Designing a nanobody against a ChrR-like cupin

The starting design is a nanobody (VHH) modelled against a ChrR-like cupin domain-containing protein from Polyangiales. All structures and binding outcomes here are computed, and none has been checked by experiment.

Target sequence: MELSVLRAHPDGGLTFLVRMREGARAERHGHPGGEETYVLTGKLRIDRRVDASNEPQPDATLSAGEYFFAPVGEVHEGFAVEETTFLVVAPGGIARP

Starting nanobody: QVQLVESGGGLVQAGGSLRLSCAASGFTSSILVVHWYRQAPGKEREWVAAIIIERGSTHYADSVKGRFTISRDNAKNTVYLQMNSLKPEDTAVYYCNVIELDDSLGQDSYWGQGTQVTVSA

Here is the predicted structure of the unmutated complex.
Amino acid sequence: MELSVLRAHPDGGLTFLVRMREGARAERHGHPGGEETYVLTGKLRIDRRVDASNEPQPDATLSAGEYFFAPVGEVHEGFAVEETTFLVVAPGGIARP
Amino acid sequence: QVQLVESGGGLVQAGGSLRLSCAASGFTSSILVVHWYRQAPGKEREWVAAIIIERGSTHYADSVKGRFTISRDNAKNTVYLQMNSLKPEDTAVYYCNVIELDDSLGQDSYWGQGTQVTVSA
Repeated sequence: MELSVLRAHPDGGLTFLVRMREGARAERHGHPGGEETYVLTGKLRIDRRVDASNEPQPDATLSAGEYFFAPVGEVHEGFAVEETTFLVVAPGGIARP
Repeated sequence: QVQLVESGGGLVQAGGSLRLSCAASGFTSSILVVHWYRQAPGKEREWVAAIIIERGSTHYADSVKGRFTISRDNAKNTVYLQMNSLKPEDTAVYYCNVIELDDSLGQDSYWGQGTQVTVSA
């Protein structure tokens, strides 16, 4: 996948663009400050989600123009159903599992 | 392996200037963000400035805007903080922080040891 940082946040968070090829997977990651996702083109499935209380959450599938919010402490993966470009706002950054 | 070395701190009179350096090596990604933070005794760490290495864009805390300039020298893998018109309230240990973002959405954060800046009245 390809990444481009657009804004660095004072708390170590990032605003960035992502381009994923069809069938690519964004590896399992956490969201210390939450995460906002907006799909510009393509289709992204946010899956394998677990909330801050370790409870499973349903998949979210996003087409172009759709928005998703991961609350603080959610851990999930992403899957590009097709070639996808999306914007991420992560106020606390992203954490490795 | 990643290494960060801050330098350029010291004692200076109010109104003076210093240039801090953050020499960085060992990164495997070109997607880097460099922050400067500072911490005075008994206070919480305060954000000062940031540069996005790939784009060259810069951002500043209101308390330093117009006085401090963050810049980079890619040939030397070094980021600078030029501090002008220094005030006693700028006295702190200054820390370089590098955020490395890889192409699998991995984010790592690295900190230097800090460099002391002391501004006398």

Residues are numbered sequentially along each chain, without an antibody numbering scheme. The binder's CDR1 and CDR2 lie along the target strand from L3 to A8, while framework Y37 and W47 meet target P10. In CDR3, L101 and L105 rest against a hydrophobic patch around target L3, F16 and I94. Q107 hydrogen-bonds to the target backbone, and D102 and D108 form salt bridges with target R96. This design is the first running best.

Round 1. What happens with R55M+L101I+S104T, spanning CDR2 and CDR3? Prediction: affinity falls sharply, and the binder cannot be placed reliably. Methionine gives up the polar group with which R55 hydrogen-bonds to target S4. Isoleucine branches closer to the backbone than L101 and may fit less well against target L3, L14 and F16. S104 only grazes target E27. The substitutions arrive together, so none can be singled out.

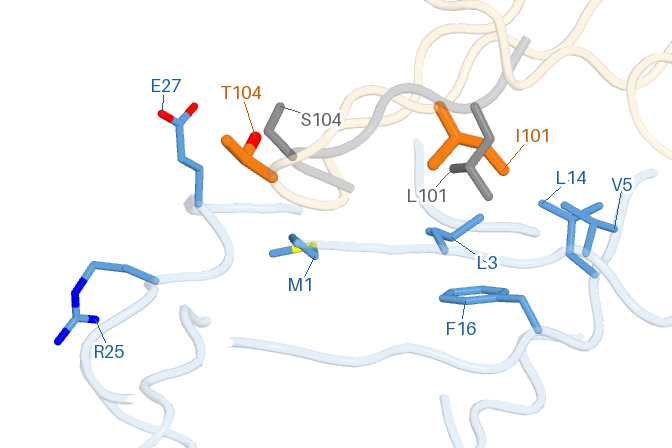
L101I and S104T near target L3, L14, F16 and E27, with old side chains gray, new ones orange and target residues blue. In every panel, a dashed line is a polar contact in that particular model; the text counts only contacts that most of the models share.

Round 2. What does S104Y do in CDR3? Prediction: affinity holds about level. Tyrosine lies against target E27, which serine hardly reaches. The position seems to have room for a ring but gains little from it, and the starting design remains the running best.

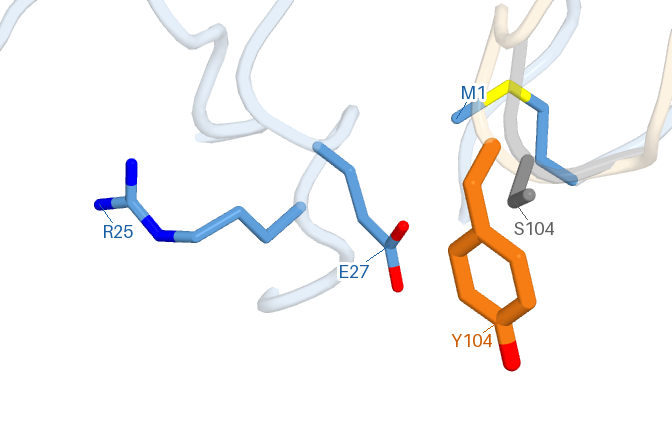
S104Y with target M1, R25 and E27.

Round 3. How does I52V+I99L+G106V fare across CDR2 and CDR3? Prediction: affinity falls steeply, with no dependable binding arrangement. Valine shortens I52, which sits against target V5 and R7, and leucine reshapes I99, which lies on target G12. G106, at the fringe of target I94 and R96, acquires a side chain. Even conservative hydrophobic swaps may spoil a close fit, though their separate effects are unknown.

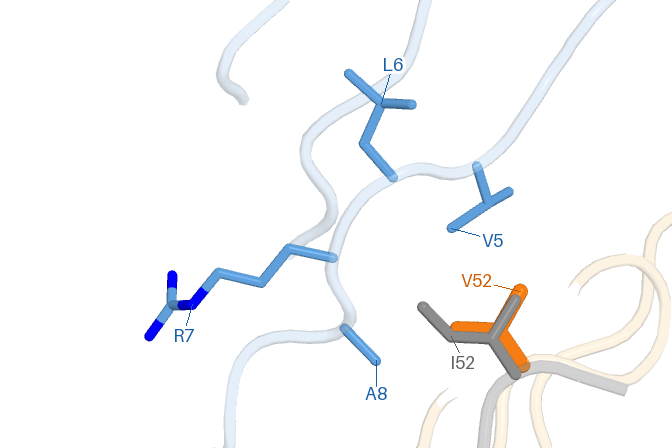
I52V with target V5, L6, R7 and A8.

Round 4. What about I52M+E54S in CDR2, together with G106D in CDR3? Prediction: a large fall in affinity, and the binder's position becomes uncertain. Flexible methionine replaces the compact isoleucine against target V5 and R7. Serine shortens E54, which skims target L3 to V5, and aspartate adds charge to an already acidic CDR3. Any of these could contribute.

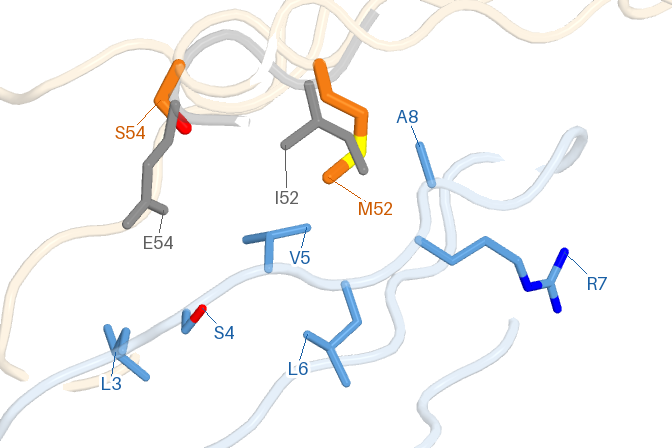
I52M and E54S along the target strand from L3 to A8.

Round 5. What comes of E54T alone in CDR2? Prediction: affinity falls. Threonine loses the glutamate's light touch on target L3, S4 and V5, although binder H35 gains contact with target A8. The longer side chain may help by reaching the strand, but such faint contacts explain the result only in part.

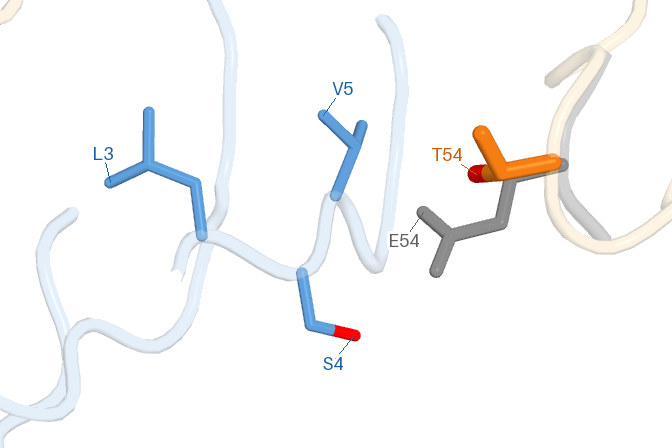
E54T with target L3, S4 and V5.

Round 6. How does CDR3 respond to D103S+S104R+G106T? Prediction: affinity rises, and this becomes the running best. R104 forms a salt bridge with target E27, and T106 settles against target R96. S103, like the aspartate before it, just brushes target M1 and L3. Meanwhile binder D102 loses its salt bridge to R96, and D108 keeps its own but loses its packing there. The new charge pair is a plausible benefit, though the gain belongs to the whole set.

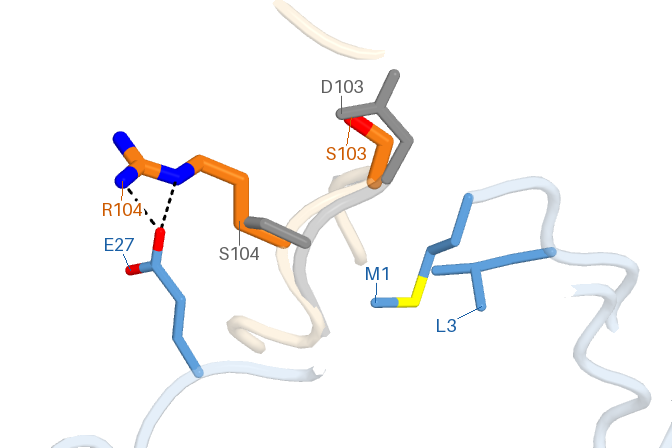
S104R and D103S with target M1, L3 and E27.

Round 7. With those substitutions carried forward, what does I99V do in CDR3? Prediction: affinity falls. Valine no longer keeps contact with target G12, and a new contact between binder I52 and target L6 does not compensate. Glycine has no side chain to meet the binder halfway, so isoleucine's extra carbon probably bridges the gap.

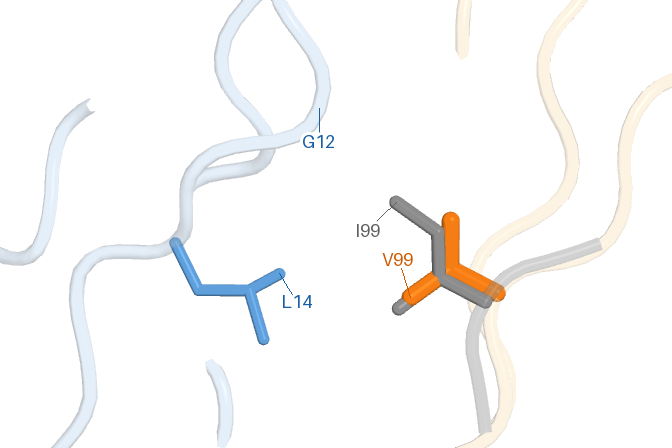
I99V with target G12 and L14.

Round 8. And if the CDR3 change is I99V+S103A? Prediction: affinity falls relative to the running best. V99 again loses target G12 and only grazes target L14. A103 stays as peripheral to target M1 and L3 as serine is. Given round 7, the shorter residue at 99 is the likelier cause.

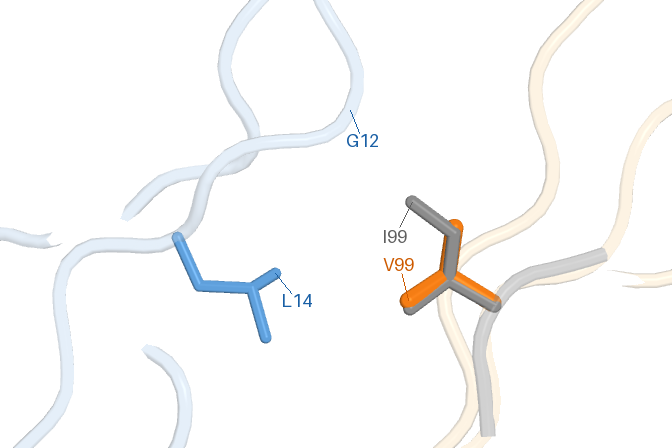
I99V beside target G12 and L14.

Round 9. What follows from I31D+L32Y in CDR1? Prediction: affinity falls. D31 trades isoleucine's hydrophobic contact with target L3 for a touch on target V5 and a hydrogen bond to its backbone. Y32, like leucine, finds no lasting partner, while binder I52 picks up target L6. The new bond may not repay the cost of drawing a charged group out of water, although the tyrosine could also be responsible.

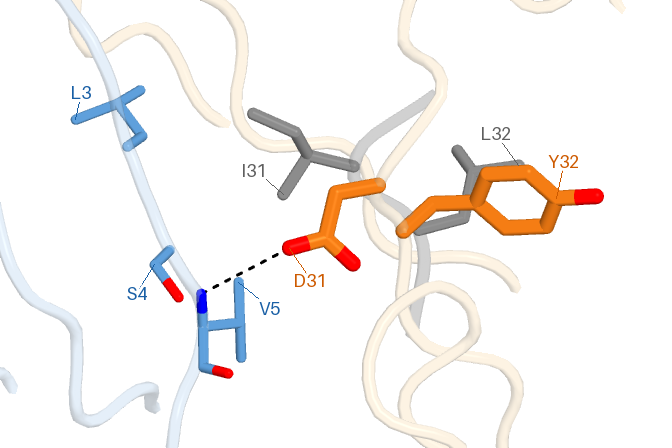
I31D and L32Y with target L3, S4 and V5.

Round 10. Where does D102E+Q107R in CDR3 lead? Prediction: affinity falls a long way, and no trustworthy complex emerges. D102 by now only brushes target L3. Q107, however, hydrogen-bonds to the backbone of target G12 and I94 and nestles against target L14 and G93. Its amide can both donate and accept hydrogen bonds, whereas the longer arginine side chain only donates. That makes Q107R the stronger suspect, though it is not tested alone.

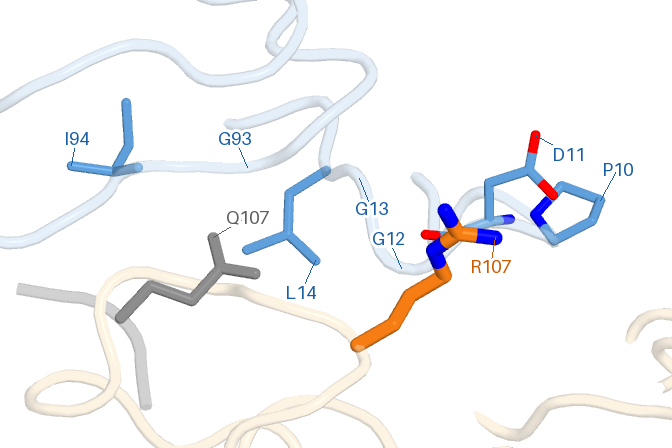
Q107R, laid onto the earlier design's pose, with target G12, L14, G93 and I94.

Round 11. What is the effect of I99V+S103N+R104S, all in CDR3? Prediction: affinity falls sharply. V99 again misses target G12, N103 just skims target M1, and S104 touches target E27 without a salt bridge. Binder I52 gains contact with target L6. Since I99V alone costs less, the other substitutions probably add to the damage, perhaps through the lost charge pair.

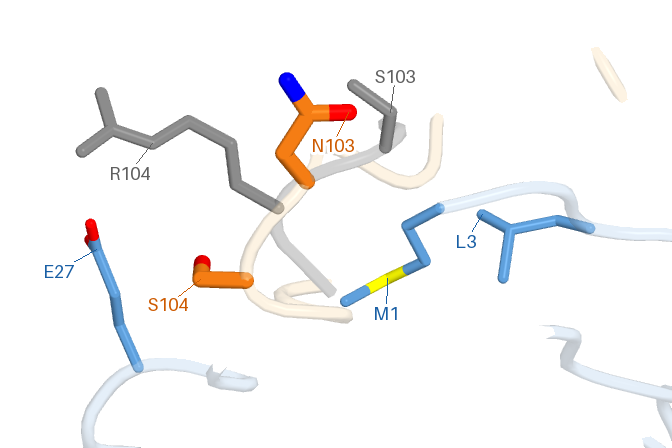
S103N and R104S with target M1, L3 and E27.

Round 12. What does L105F do in CDR3? Prediction: affinity rises, giving a new running best. Leucine contacts target L3, F16 and H29. Phenylalanine lets go of L3, keeps F16 and H29, and extends to target M1, V18, A26, F86 and I94. The broad ring appears to fill this largely hydrophobic pocket more completely.

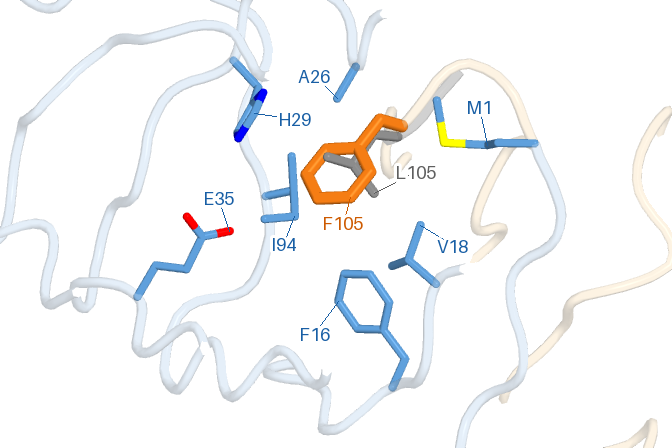
L105F among target M1, F16, V18, A26, H29 and I94.

Round 13. With F105 retained, how does I31V+V33N in CDR1, plus L101T in CDR3, turn out? Prediction: affinity falls heavily, leaving the binding mode unresolved. Valine shortens I31 at target L3. Asparagine puts a polar amide where V33 meets target V5 and A8, and the small, polar threonine replaces L101 against target L3, L14 and F16. A combined loss of hydrophobic packing is a reasonable reading.

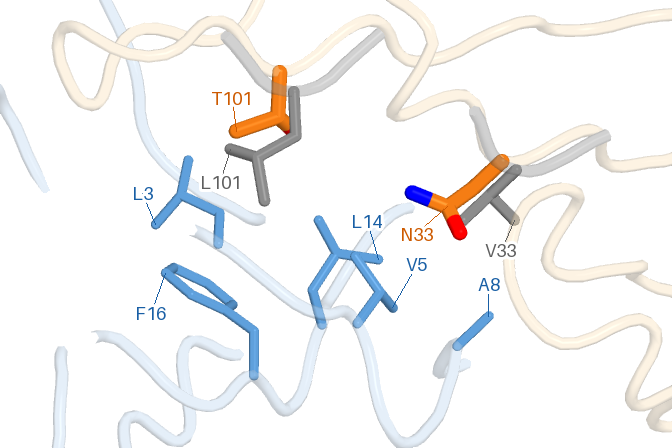
L101T and V33N with target L3, V5, A8, L14 and F16.

Round 14. What of I52D in CDR2 combined with I99E+D108A in CDR3? Prediction: a steep fall in affinity, with no credible placement of the binder. Acids replace the isoleucines lying against target V5, R7, A8 and G12, and alanine cannot keep D108's salt bridge with target R96. Buried charge and the missing ion pair may both matter.

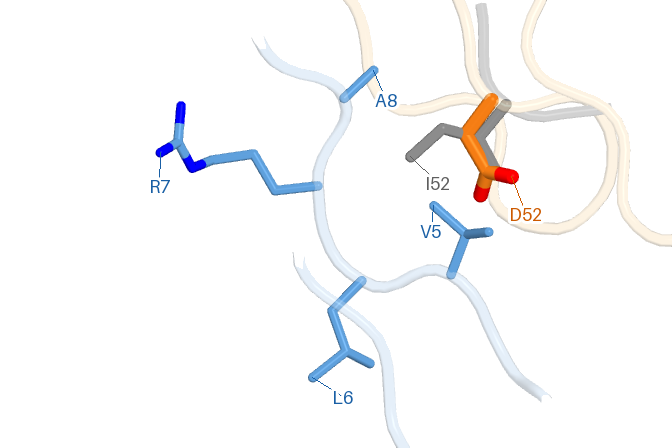
I52D with target V5, L6, R7 and A8.

Round 15. How does L32V+F105Y, in CDR1 and CDR3, compare? Prediction: affinity rises, and this design takes over as the running best. Y105 stays in the pocket, losing target V18 and F86 but regaining L3, and its hydroxyl can now hydrogen-bond to target E35. V32 contacts target V5, which leucine does not steadily reach. Binder E54 gains a hydrogen bond to target S4, R55 to the backbone of target V5, and R104's backbone to that of target E27. Binder I31 and V33 release target L3 and V5, respectively. The interface seems to resettle as a whole, so neither substitution earns sole credit.

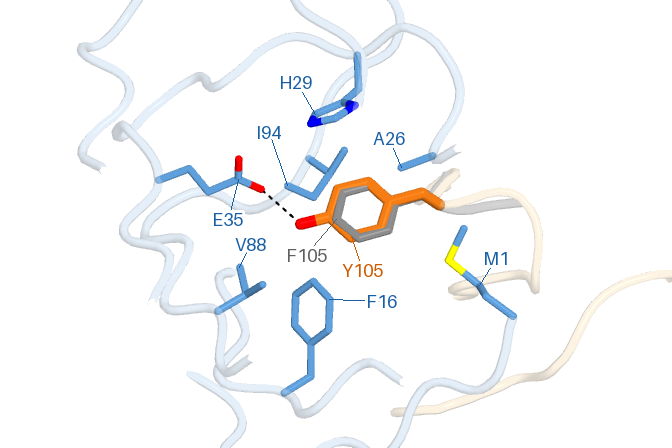
F105Y among target F16, A26, H29, E35 and I94.

Round 16. What results from L101N+T106V+D108L in CDR3? Prediction: affinity falls sharply, and the model cannot settle on a complex. Asparagine brings a polar group to L101's place against target L3, L14 and F16, and leucine cannot pair with target R96 as D108 does. Valine removes the hydroxyl of T106, which now only skirts target E27 and R96. The changes at 101 and 108 look more costly, but are not separated.

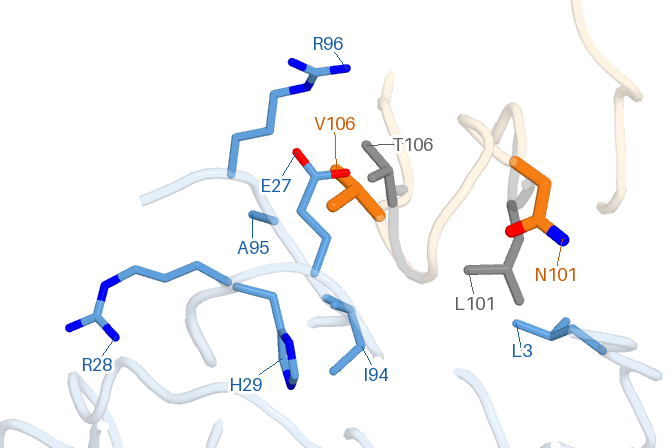
T106V and L101N with target L3, E27, H29, I94 and R96.

The best design overall comes from round 15. It carries L32V+D103S+S104R+L105Y+G106T, with predicted affinity far above the start and a confidently modelled interface.

Final nanobody: QVQLVESGGGLVQAGGSLRLSCAASGFTSSIVVVHWYRQAPGKEREWVAAIIIERGSTHYADSVKGRFTISRDNAKNTVYLQMNSLKPEDTAVYYCNVIELDSRYTQDSYWGQGTQVTVSA

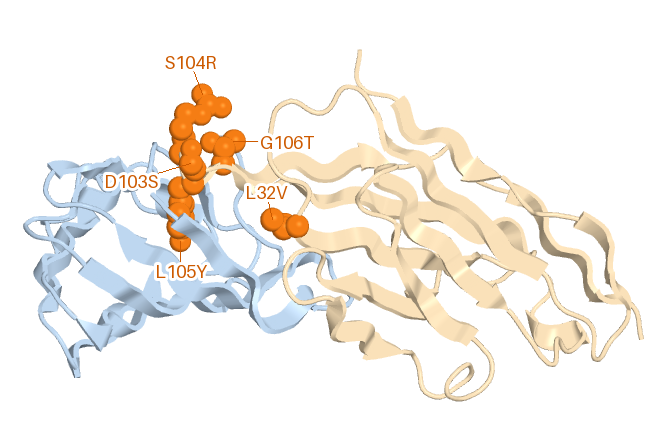
The final complex, with the target pale blue, the binder pale orange and side chains that differ from the start shown as orange spheres.

What does this target want from a binder? The predictions favor an aromatic residue at binder position 105, in the pocket around target F16, A26 and H29, with tyrosine also reaching target E35. They favor isoleucine at 99 over target G12, and arginine at 104 beside target E27, although the final model shows packing and a backbone hydrogen bond there instead of the earlier salt bridge.

Along the target strand, the favored design uses hydrophobic V32, V33 and I52, with E54 and R55 supplying hydrogen bonds. Framework Y37 and W47 hold target P10 and are never varied. In CDR3, L101 covers the hydrophobic patch, Q107 bonds to the target backbone and D108 pairs with target R96. The case for keeping I52, R55, L101, Q107 and D108 rests on their contacts and on combined substitutions only.

The predictions weigh against shortening I99 or swapping E54 for threonine and, less directly, against putting polar or charged side chains at the hydrophobic contacts or removing the CDR3 charges that face target E27 and R96.